Side-chain swaps in a minibinder against a DMATS-type aromatic prenyltransferase

The starting design is a 68-residue minibinder, two helices preceded by a loop, with this sequence: MLYLFYDEDDDDNDIKLLFILNDMIVITLILIAIYEEDGDTPKNKKIIKKLEEILDDLYKERDEVLDR

Its target is a DMATS-type aromatic prenyltransferase from Streptosporangiales: MTAAHTSTAGRRAVERLAAALTGTAAGTMPPHLDAALDRVEAGPWPEVAWTWSRLTPSGCPVELATDPTGGSRLYWAAEVCGPQAPEADRLRRTVTVLAEAGQAPAAEVVRSLAALQHGADLRFGAWVGGREDVRGAAPARLKLYAELAGLPEELLARPVLDAWRALPAGTVPRMFGIEPATGKSELYARLPITDPLDLMPFLHAAGHLRALNGVRDRLPGGLDRLAGRRLGVSVAWTPDTADLELCLFVTARTLFPGAPELLGPLVPRMPALEGRRLGSVTLRLDPTGRTLSTALALSPRTSGLGRRTGPR

Folding the sequences together gives this model.
Amino acid sequence: MTAAHTSTAGRRAVERLAAALTGTAAGTMPPHLDAALDRVEAGPWPEVAWTWSRLTPSGCPVELATDPTGGSRLYWAAEVCGPQAPEADRLRRTVTVLAEAGQAPAAEVVRSLAALQHGADLRFGAWVGGREDVRGAAPARLKLYAELAGLPEELLARPVLDAWRALPAGTVPRMFGIEPATGKSELYARLPITDPLDLMPFLHAAGHLRALNGVRDRLPGGLDRLAGRRLGVSVAWTPDTADLELCLFVTARTLFPGAPELLGPLVPRMPALEGRRLGSVTLRLDPTGRTLSTALALSPRTSGLGRRTGPR
Amino acid sequence: MLYLFYDEDDDDNDIKLLFILNDMIVITLILIAIYEEDGDTPKNKKIIKKLEEILDDLYKERDEVLDR
């Protein structure tokens, strides 16, 4: 059995999107993404696997993103397997996938995350992510996204804890990310509906007082575009540094109401949107306030996914 | 990553509706698979045709919510 012989509409739609995002020929699939799709489709109901997931609004089990530098690196997240495995098993399965690639997360970190998940009502459990260069110029970097059922305080560097405490009341931790190849950890949270300037105590605590200046100056419509919206926030760090990396996340579809064309210039290597669903825009904050780096998440539309979708 | 922004406790009726529609699509796909495995009989073909019509309607409703 070969991958080319068994290709599904969903797999082909992902392949086309990956080619568009990286500026490469159709039929070029990075090997770790290819393996992720194999795992998604391996169960007894591959059509269900293409509509079941909580990763995307349409149930698609994979989401791709643009490279914020405009390069050819493909960013993706995927379910670790099809719907047959319960959410409580997905952290362990994701750790196994990373370990088989030589990128196992530290065992004590995995134990802390598993302890927080124990007995919790999980929505997804865990996802696997990848950062792959389709031309092979750099090794792949895999990422664990672990669902949080509580704040993992013992895993947070002290500056992260300090910044967390300065976030608006009602902020909810959502995911903990680990990229073992770089040692980078990331805490993802949902903000309450608030004004972006209410983030200033958080930015002060993180040492990034100027970070919203880049958003104000580079985002069409400035900070007003973010006011009154549900936003995500993330803080990333490595063990060796006090420097934090900050991101904001906003739903792309509604970012520029009445002016959707403004999204294209914001996003390097913006792909054609026909047949695709918008996810979030990631706003990577510049601590100097001079620039703004952005990425757009996308997934294929449901038509043509799996063998039971309507279009031929 | 949808979960970053939303959960089931939110007042966002569109997200609740999407979760319901996706569950119904999954159930319909499973039912089609069950009848396909049961055998290629005229009765099963008729049932599958009805389920496929329901599935098409569910996809249309989901696309309407997704496009709001």

Every structure and binding effect described here comes from computation, not measurement.

The binder's opening loop, M1 through Y6, lies against target residues including W127, M175, Y188 and F249. Binder D7, E8 and D10 form salt bridges with target arginines. The first helix rests on the target between E47 and P57, while the second reaches target T51, S58, R277 and R301. Each variant is made from the best design so far, the incumbent, and compared with it.

1. Y6K+L66R replaces binder Y6, which rests against target R230, and binder L66, which sits on target P57, S58 and R277. The short version: much worse predicted binding. No reliable pose emerges, so the new contacts are unknown. Placing positive charges beside target arginines is a plausible cause, though either swap could be responsible.

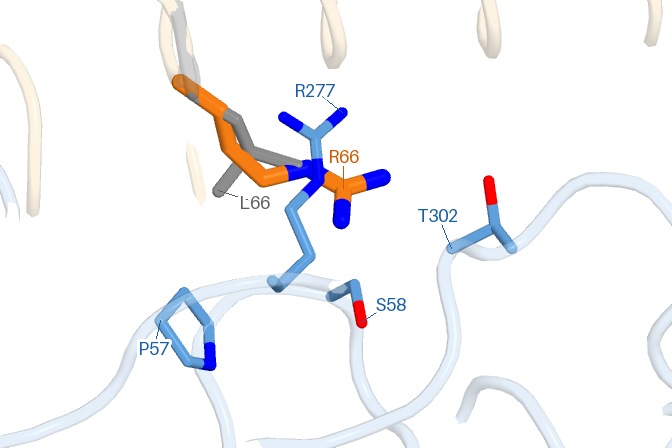
L66R overlaid on the earlier pose, with the old side chain gray, the new one orange, and target P57, S58, R277 and T302 blue. In every panel, a dashed line is a polar contact in that particular model; the text follows the consensus of the predictions, so the two can differ.

2. I25L+E36Q alters the binder's first helix, where I25 touches target T51 and binder E36 has no lasting contact. With these swaps in place, the binder is predicted to hold the target far more loosely. It cannot be placed with confidence, so contacts offer no explanation. Even conservative swaps can be costly, and the starting design stays.

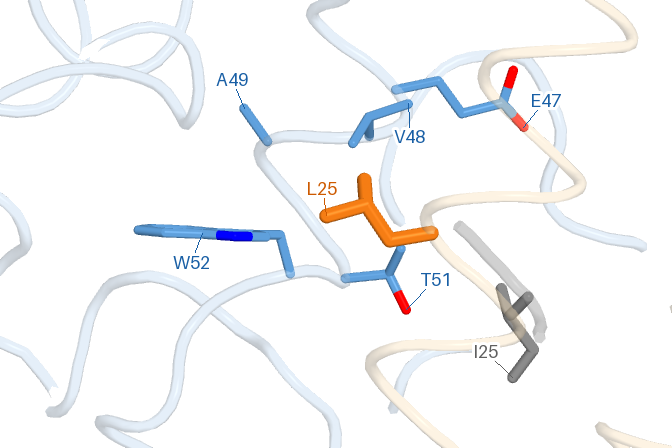
I25L overlaid on the earlier pose, near target E47, V48, T51 and W52.

3. Y59F removes the hydroxyl from a second-helix tyrosine that only grazes target T302. For this binder, the swap is predicted to be neutral. The new ring lies against target S303, and binder E8 stops packing against target R123. The hydroxyl seems to matter little here, and the swap is not kept.

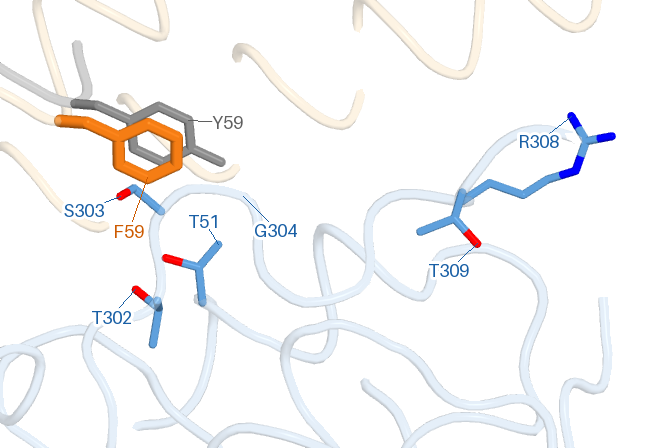
Y59F beside target T51, T302, S303 and G304.

4. D7Q+D10Q neutralizes two acids in the binder's loop: D7 forms salt bridges with target R174 and R190, and D10 with target R190 and R230. The variant is predicted to underperform the incumbent. Binder Q7 lies against target R190 and R230, and binder Q10 hydrogen-bonds to R230, but the bridges are gone. The likely lesson is that neutral amides cannot stand in for negative charge at this arginine cluster.

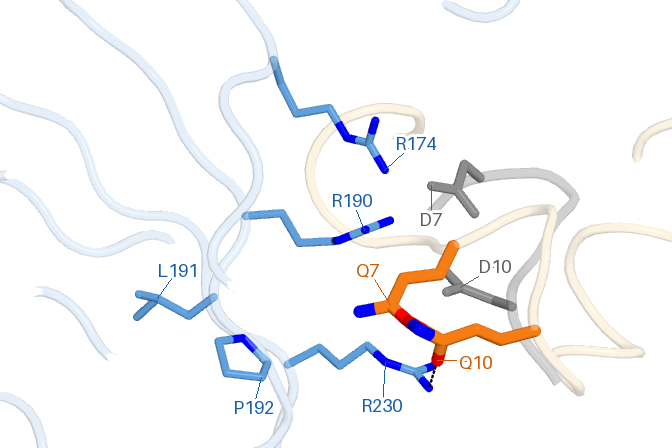
D7Q+D10Q among target R174, R190 and R230.

5. L2Q+L4W changes two binder leucines. L2 touches target T56 and P57 and shares a backbone hydrogen bond with target L55, while L4 nestles among target R174, Y188, A189, G232 and F249. This is predicted to be a neutral change, and the incumbent stands. Binder Q2 makes scant contact, whereas W4 keeps the leucine's partners and adds target W127 and M175. A gain at one position may offset a loss at the other.

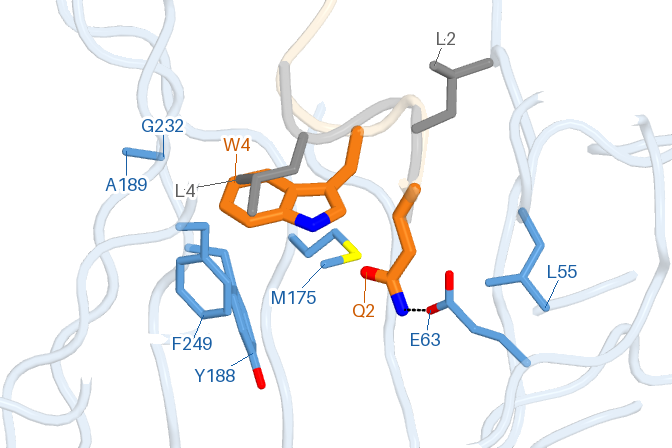
L2Q+L4W with target L55, E63, M175, Y188 and F249.

6. L29K+R62V changes both helices. Binder L29 leans on target E47 and V48, and binder R62 hydrogen-bonds to target T51, T302 and the backbone of S58. The predicted binding verdict is steady, so neither swap is kept. Binder K29 rests on target V48 and T51, probably through its hydrocarbon stem, and binder V62 has no stable partner. The arginine's bonds appear dispensable here, unless new packing elsewhere compensates.

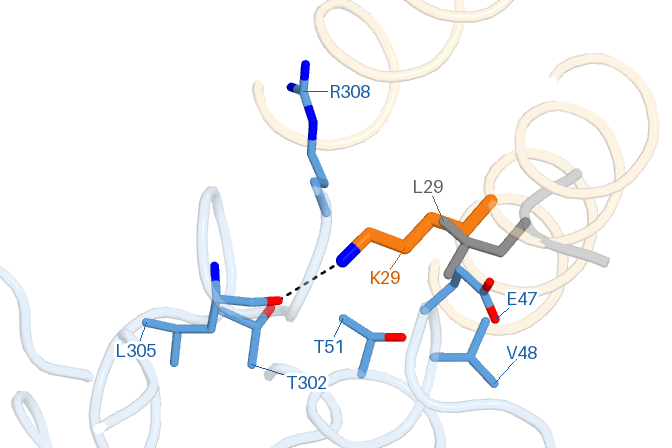
L29K near target E47, V48 and T51.

7. L4F+L18I swaps binder L4, in its niche by target Y188 and F249, and binder L18, which brushes target P57. In short, predicted binding is about the same, and the incumbent remains. Binder F4 meets target R190 and F249, while binder I18 stays peripheral. The pose moves, and binder M1 trades its backbone hydrogen bond with target E63 for bonds to E186 and Y188. The loop may have several comparable ways to sit.

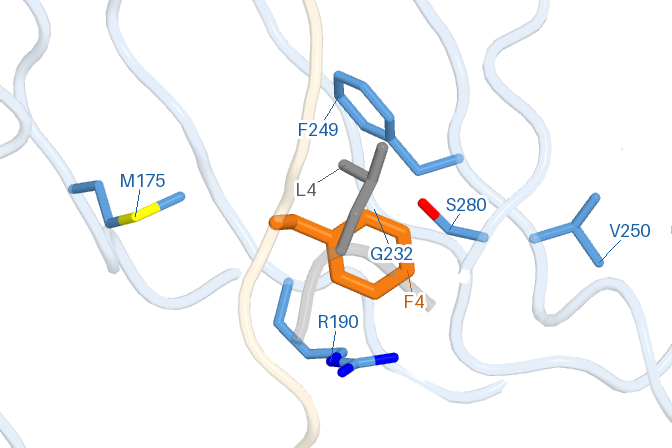
L4F near target M175, R190 and F249, with the old binder overlaid on the new pose.

8. Y3F takes the hydroxyl off binder Y3, which lies against target R123, F124, E147 and R174 and hydrogen-bonds to R174. Once the swap is made, the binder is predicted to bind more tightly, and it becomes the incumbent. The pose changes, placing F3 against target E63, L64, A65, Y75, W76, A77 and A297. A ring with no hydroxyl to satisfy plausibly suits this largely nonpolar surface. Binder M1 also moves, so the benefit may come from the wider rearrangement.

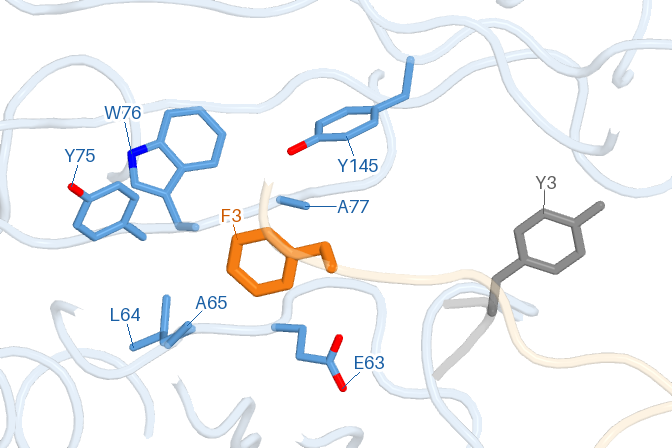
Y3F among target E63, A65, Y75, W76 and A77, with the old binder overlaid on the new pose.

9. F3E+E8D puts an acid in place of that phenylalanine, by target Y75 and W76, and shortens binder E8, which pairs with target R123. For this binder, the combination is expected to hinder binding. Binder D8 keeps its bridge, but the pose changes and binder E3 pairs with target R54 and R123. The new salt bridges apparently fail to repay the lost ring packing, although neither swap is tested alone.

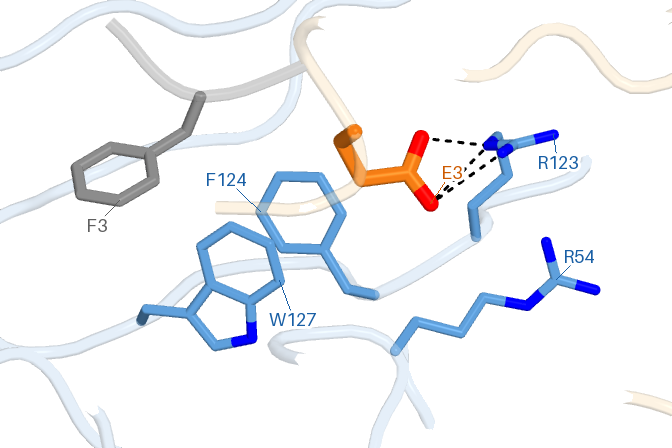
F3E near target R54, R123, F124 and W127, with the old binder overlaid on the new pose.

10. E8F puts an aromatic ring where binder E8 bridges to target R123. The variant matches the incumbent in predicted binding and is not carried forward. Binder F8 only skims that arginine, and binder Y6 and D10 lose hydrogen bonds to target E63 and T251, respectively. This particular salt bridge seems to contribute little.

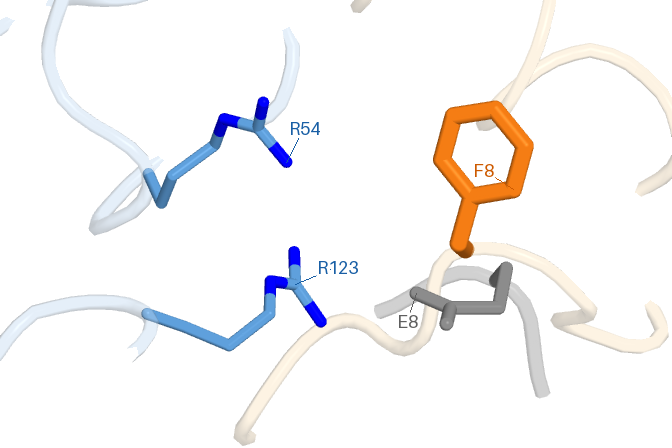
E8F beside target R54 and R123.

11. L2S+D56N changes binder L2, now seated among target A65, P68, Y75, T282 and A295, and binder D56, which pairs with target R307. This is predicted to be a worse binder. The pose changes, with binder S2 hydrogen-bonding to target E63 and the backbone of S280, while binder N56 finds no lasting partner. Lost nonpolar packing, the lost salt bridge or both could account for the decline.

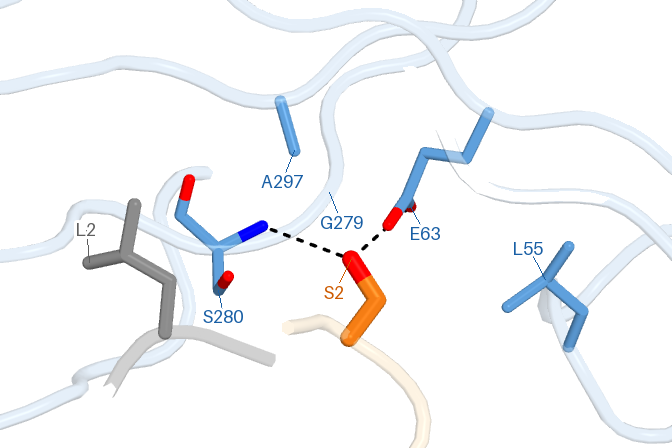
L2S near target E63, G279 and S280, with the old binder overlaid on the new pose.

12. L55V+R62K alters the second helix. Binder L55 has no regular contact with the target, and binder R62 hydrogen-bonds to target T51, T302 and the backbone of S58. The predicted verdict is improved binding, and both swaps join Y3F in the incumbent. Binder K62 keeps the bonds to T51 and S58 but not T302, and binder V55 remains off the interface. These contacts do not explain the gain, and neither swap can take sole credit.

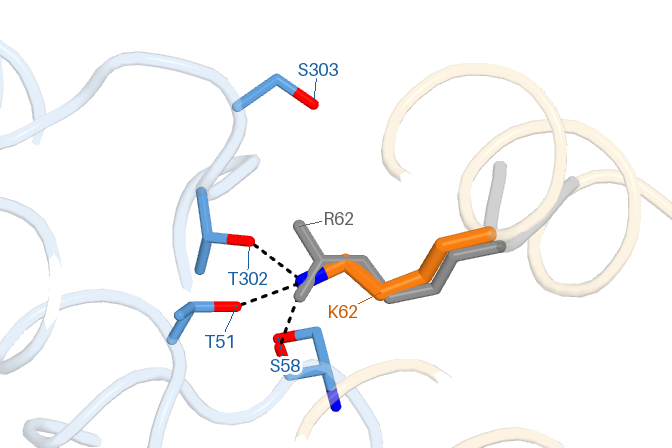
R62K with target T51, S58, T302 and S303.

13. Y6R+D11T returns to the loop. Binder Y6 now lies against target L55, T56, P57 and G279 and hydrogen-bonds to target E63 and S280. Binder D11 touches target R229 and R230, bonding to the latter's backbone. The short version: binding is predicted to be far weaker. In a shifted pose, binder R6 bonds to the backbone of target R54, close to that residue's positive charge, and binder T11 loses contact. Repulsion and the emptied tyrosine site probably contribute, as may the missing acid.

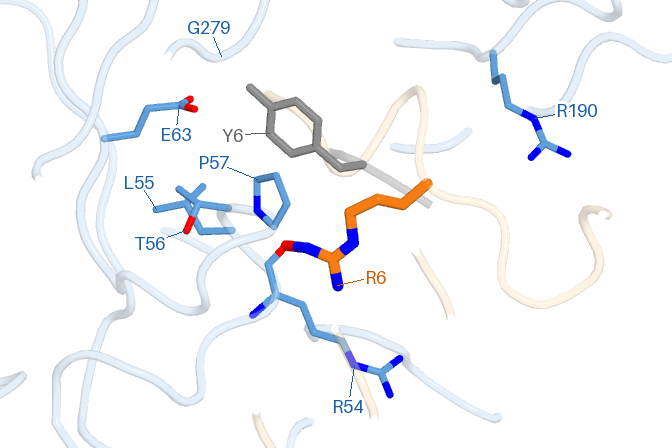
Y6R among target R54, L55, P57, E63 and G279.

14. F5S+D63E shrinks binder F5, which rests on target W127, R174 and M175, and lengthens binder D63, which bridges to target R277 and R301 and hydrogen-bonds to S303. With both swaps, the binder is expected to bind about as before, so the incumbent stays. Binder S5 retains contact with target M175 and a backbone bond to R190, and the longer acid preserves the bridges. Keeping these polar links, along with new packing by binder L2, may cushion the loss of the ring.

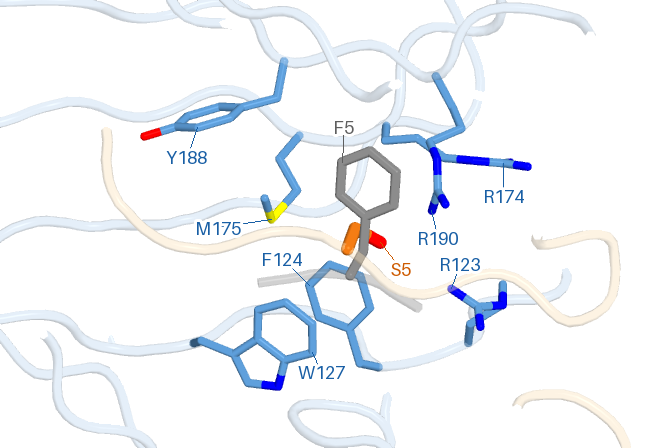
F5S near target W127, R174, M175 and R190.

15. K62S+R68K replaces binder K62, bonded to target T51 and the backbone of S58, and binder R68, whose backbone bonds to target R253. For this binder, the pair is predicted to hinder binding. Binder S62 makes no lasting contact, and K68 hardly reaches target R253. Serine may be too short, but valine at position 62 loses contact without an overall penalty in variant 6, so the terminal swap or the different background may matter.

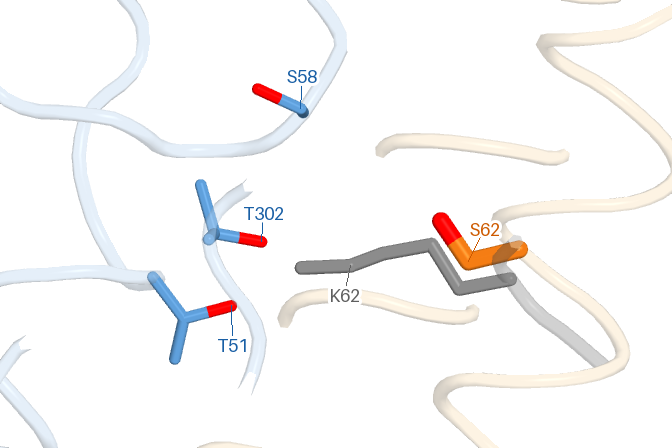
K62S beside target T51, S58 and T302.

16. L29F+D63P changes binder L29, on target E47 and V48, and binder D63, linked to target R277, R301 and S303. The variant is predicted to fall far short of the incumbent. Binder F29 keeps the same neighbors, but binder P63 merely rests against target S303. Proline removes the salt bridges and, lacking a backbone NH, may distort the helix. That makes it the likelier cause, though the swaps are not separated.

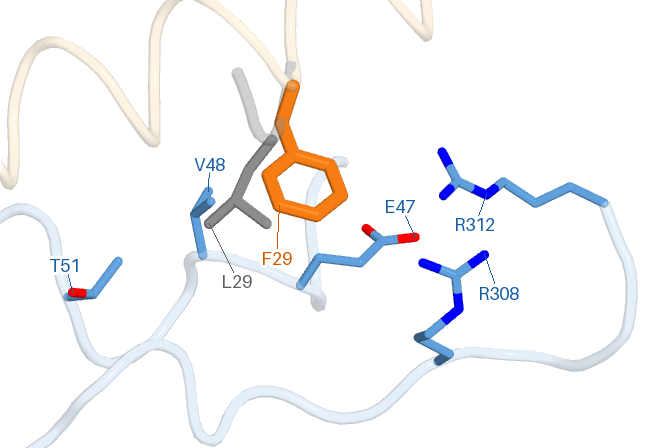
L29F near target E47, V48 and T51.

The best design overall carries Y3F+L55V+R62K. It is predicted to bind far better than the start, with a confidently modelled interface, and has this sequence: MLFLFYDEDDDDNDIKLLFILNDMIVITLILIAIYEEDGDTPKNKKIIKKLEEIVDDLYKEKDEVLDR

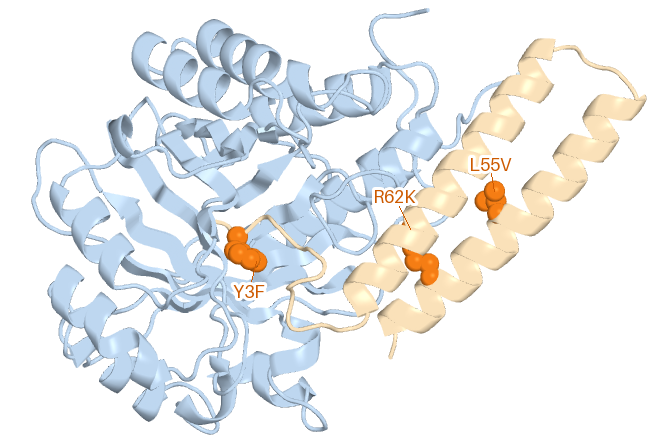
The whole final complex, with the target pale blue, the binder pale orange and the Y3F+L55V+R62K side chains as orange spheres.

The predictions favor a largely hydrophobic opening loop laid against the target's strands. Binder position 3 prefers phenylalanine to tyrosine, though its seat is uncertain: the final model puts it on target G232 and F249, with binder L2 by target A65 and W76. Binder Y6 supplies both ring packing and hydrogen bonds. In paired swaps, position 4 accepts aromatic rings and position 5 accepts serine.

The predictions also favor acids facing the target's arginines: binder D7 at target R174, D10 at R190, and aspartate or glutamate at binder position 63 for target R277 and R301. The acid at binder position 8 appears optional. Along the helices, binder I25, V26 and L29 cover the target surface around V48 and T51, binder K62 bonds to target T51 and S58, and binder L66 rests against target R277.

The changes to avoid all come from paired swaps, so each is a suspect and none is proven. The predictions disfavor positive charge at binder positions 6 and 66, neutralizing positions 7 and 10 together, an acid at position 3 and proline at position 63. They also argue against L2S+D56N, K62S+R68K and even the mild-looking I25L+E36Q.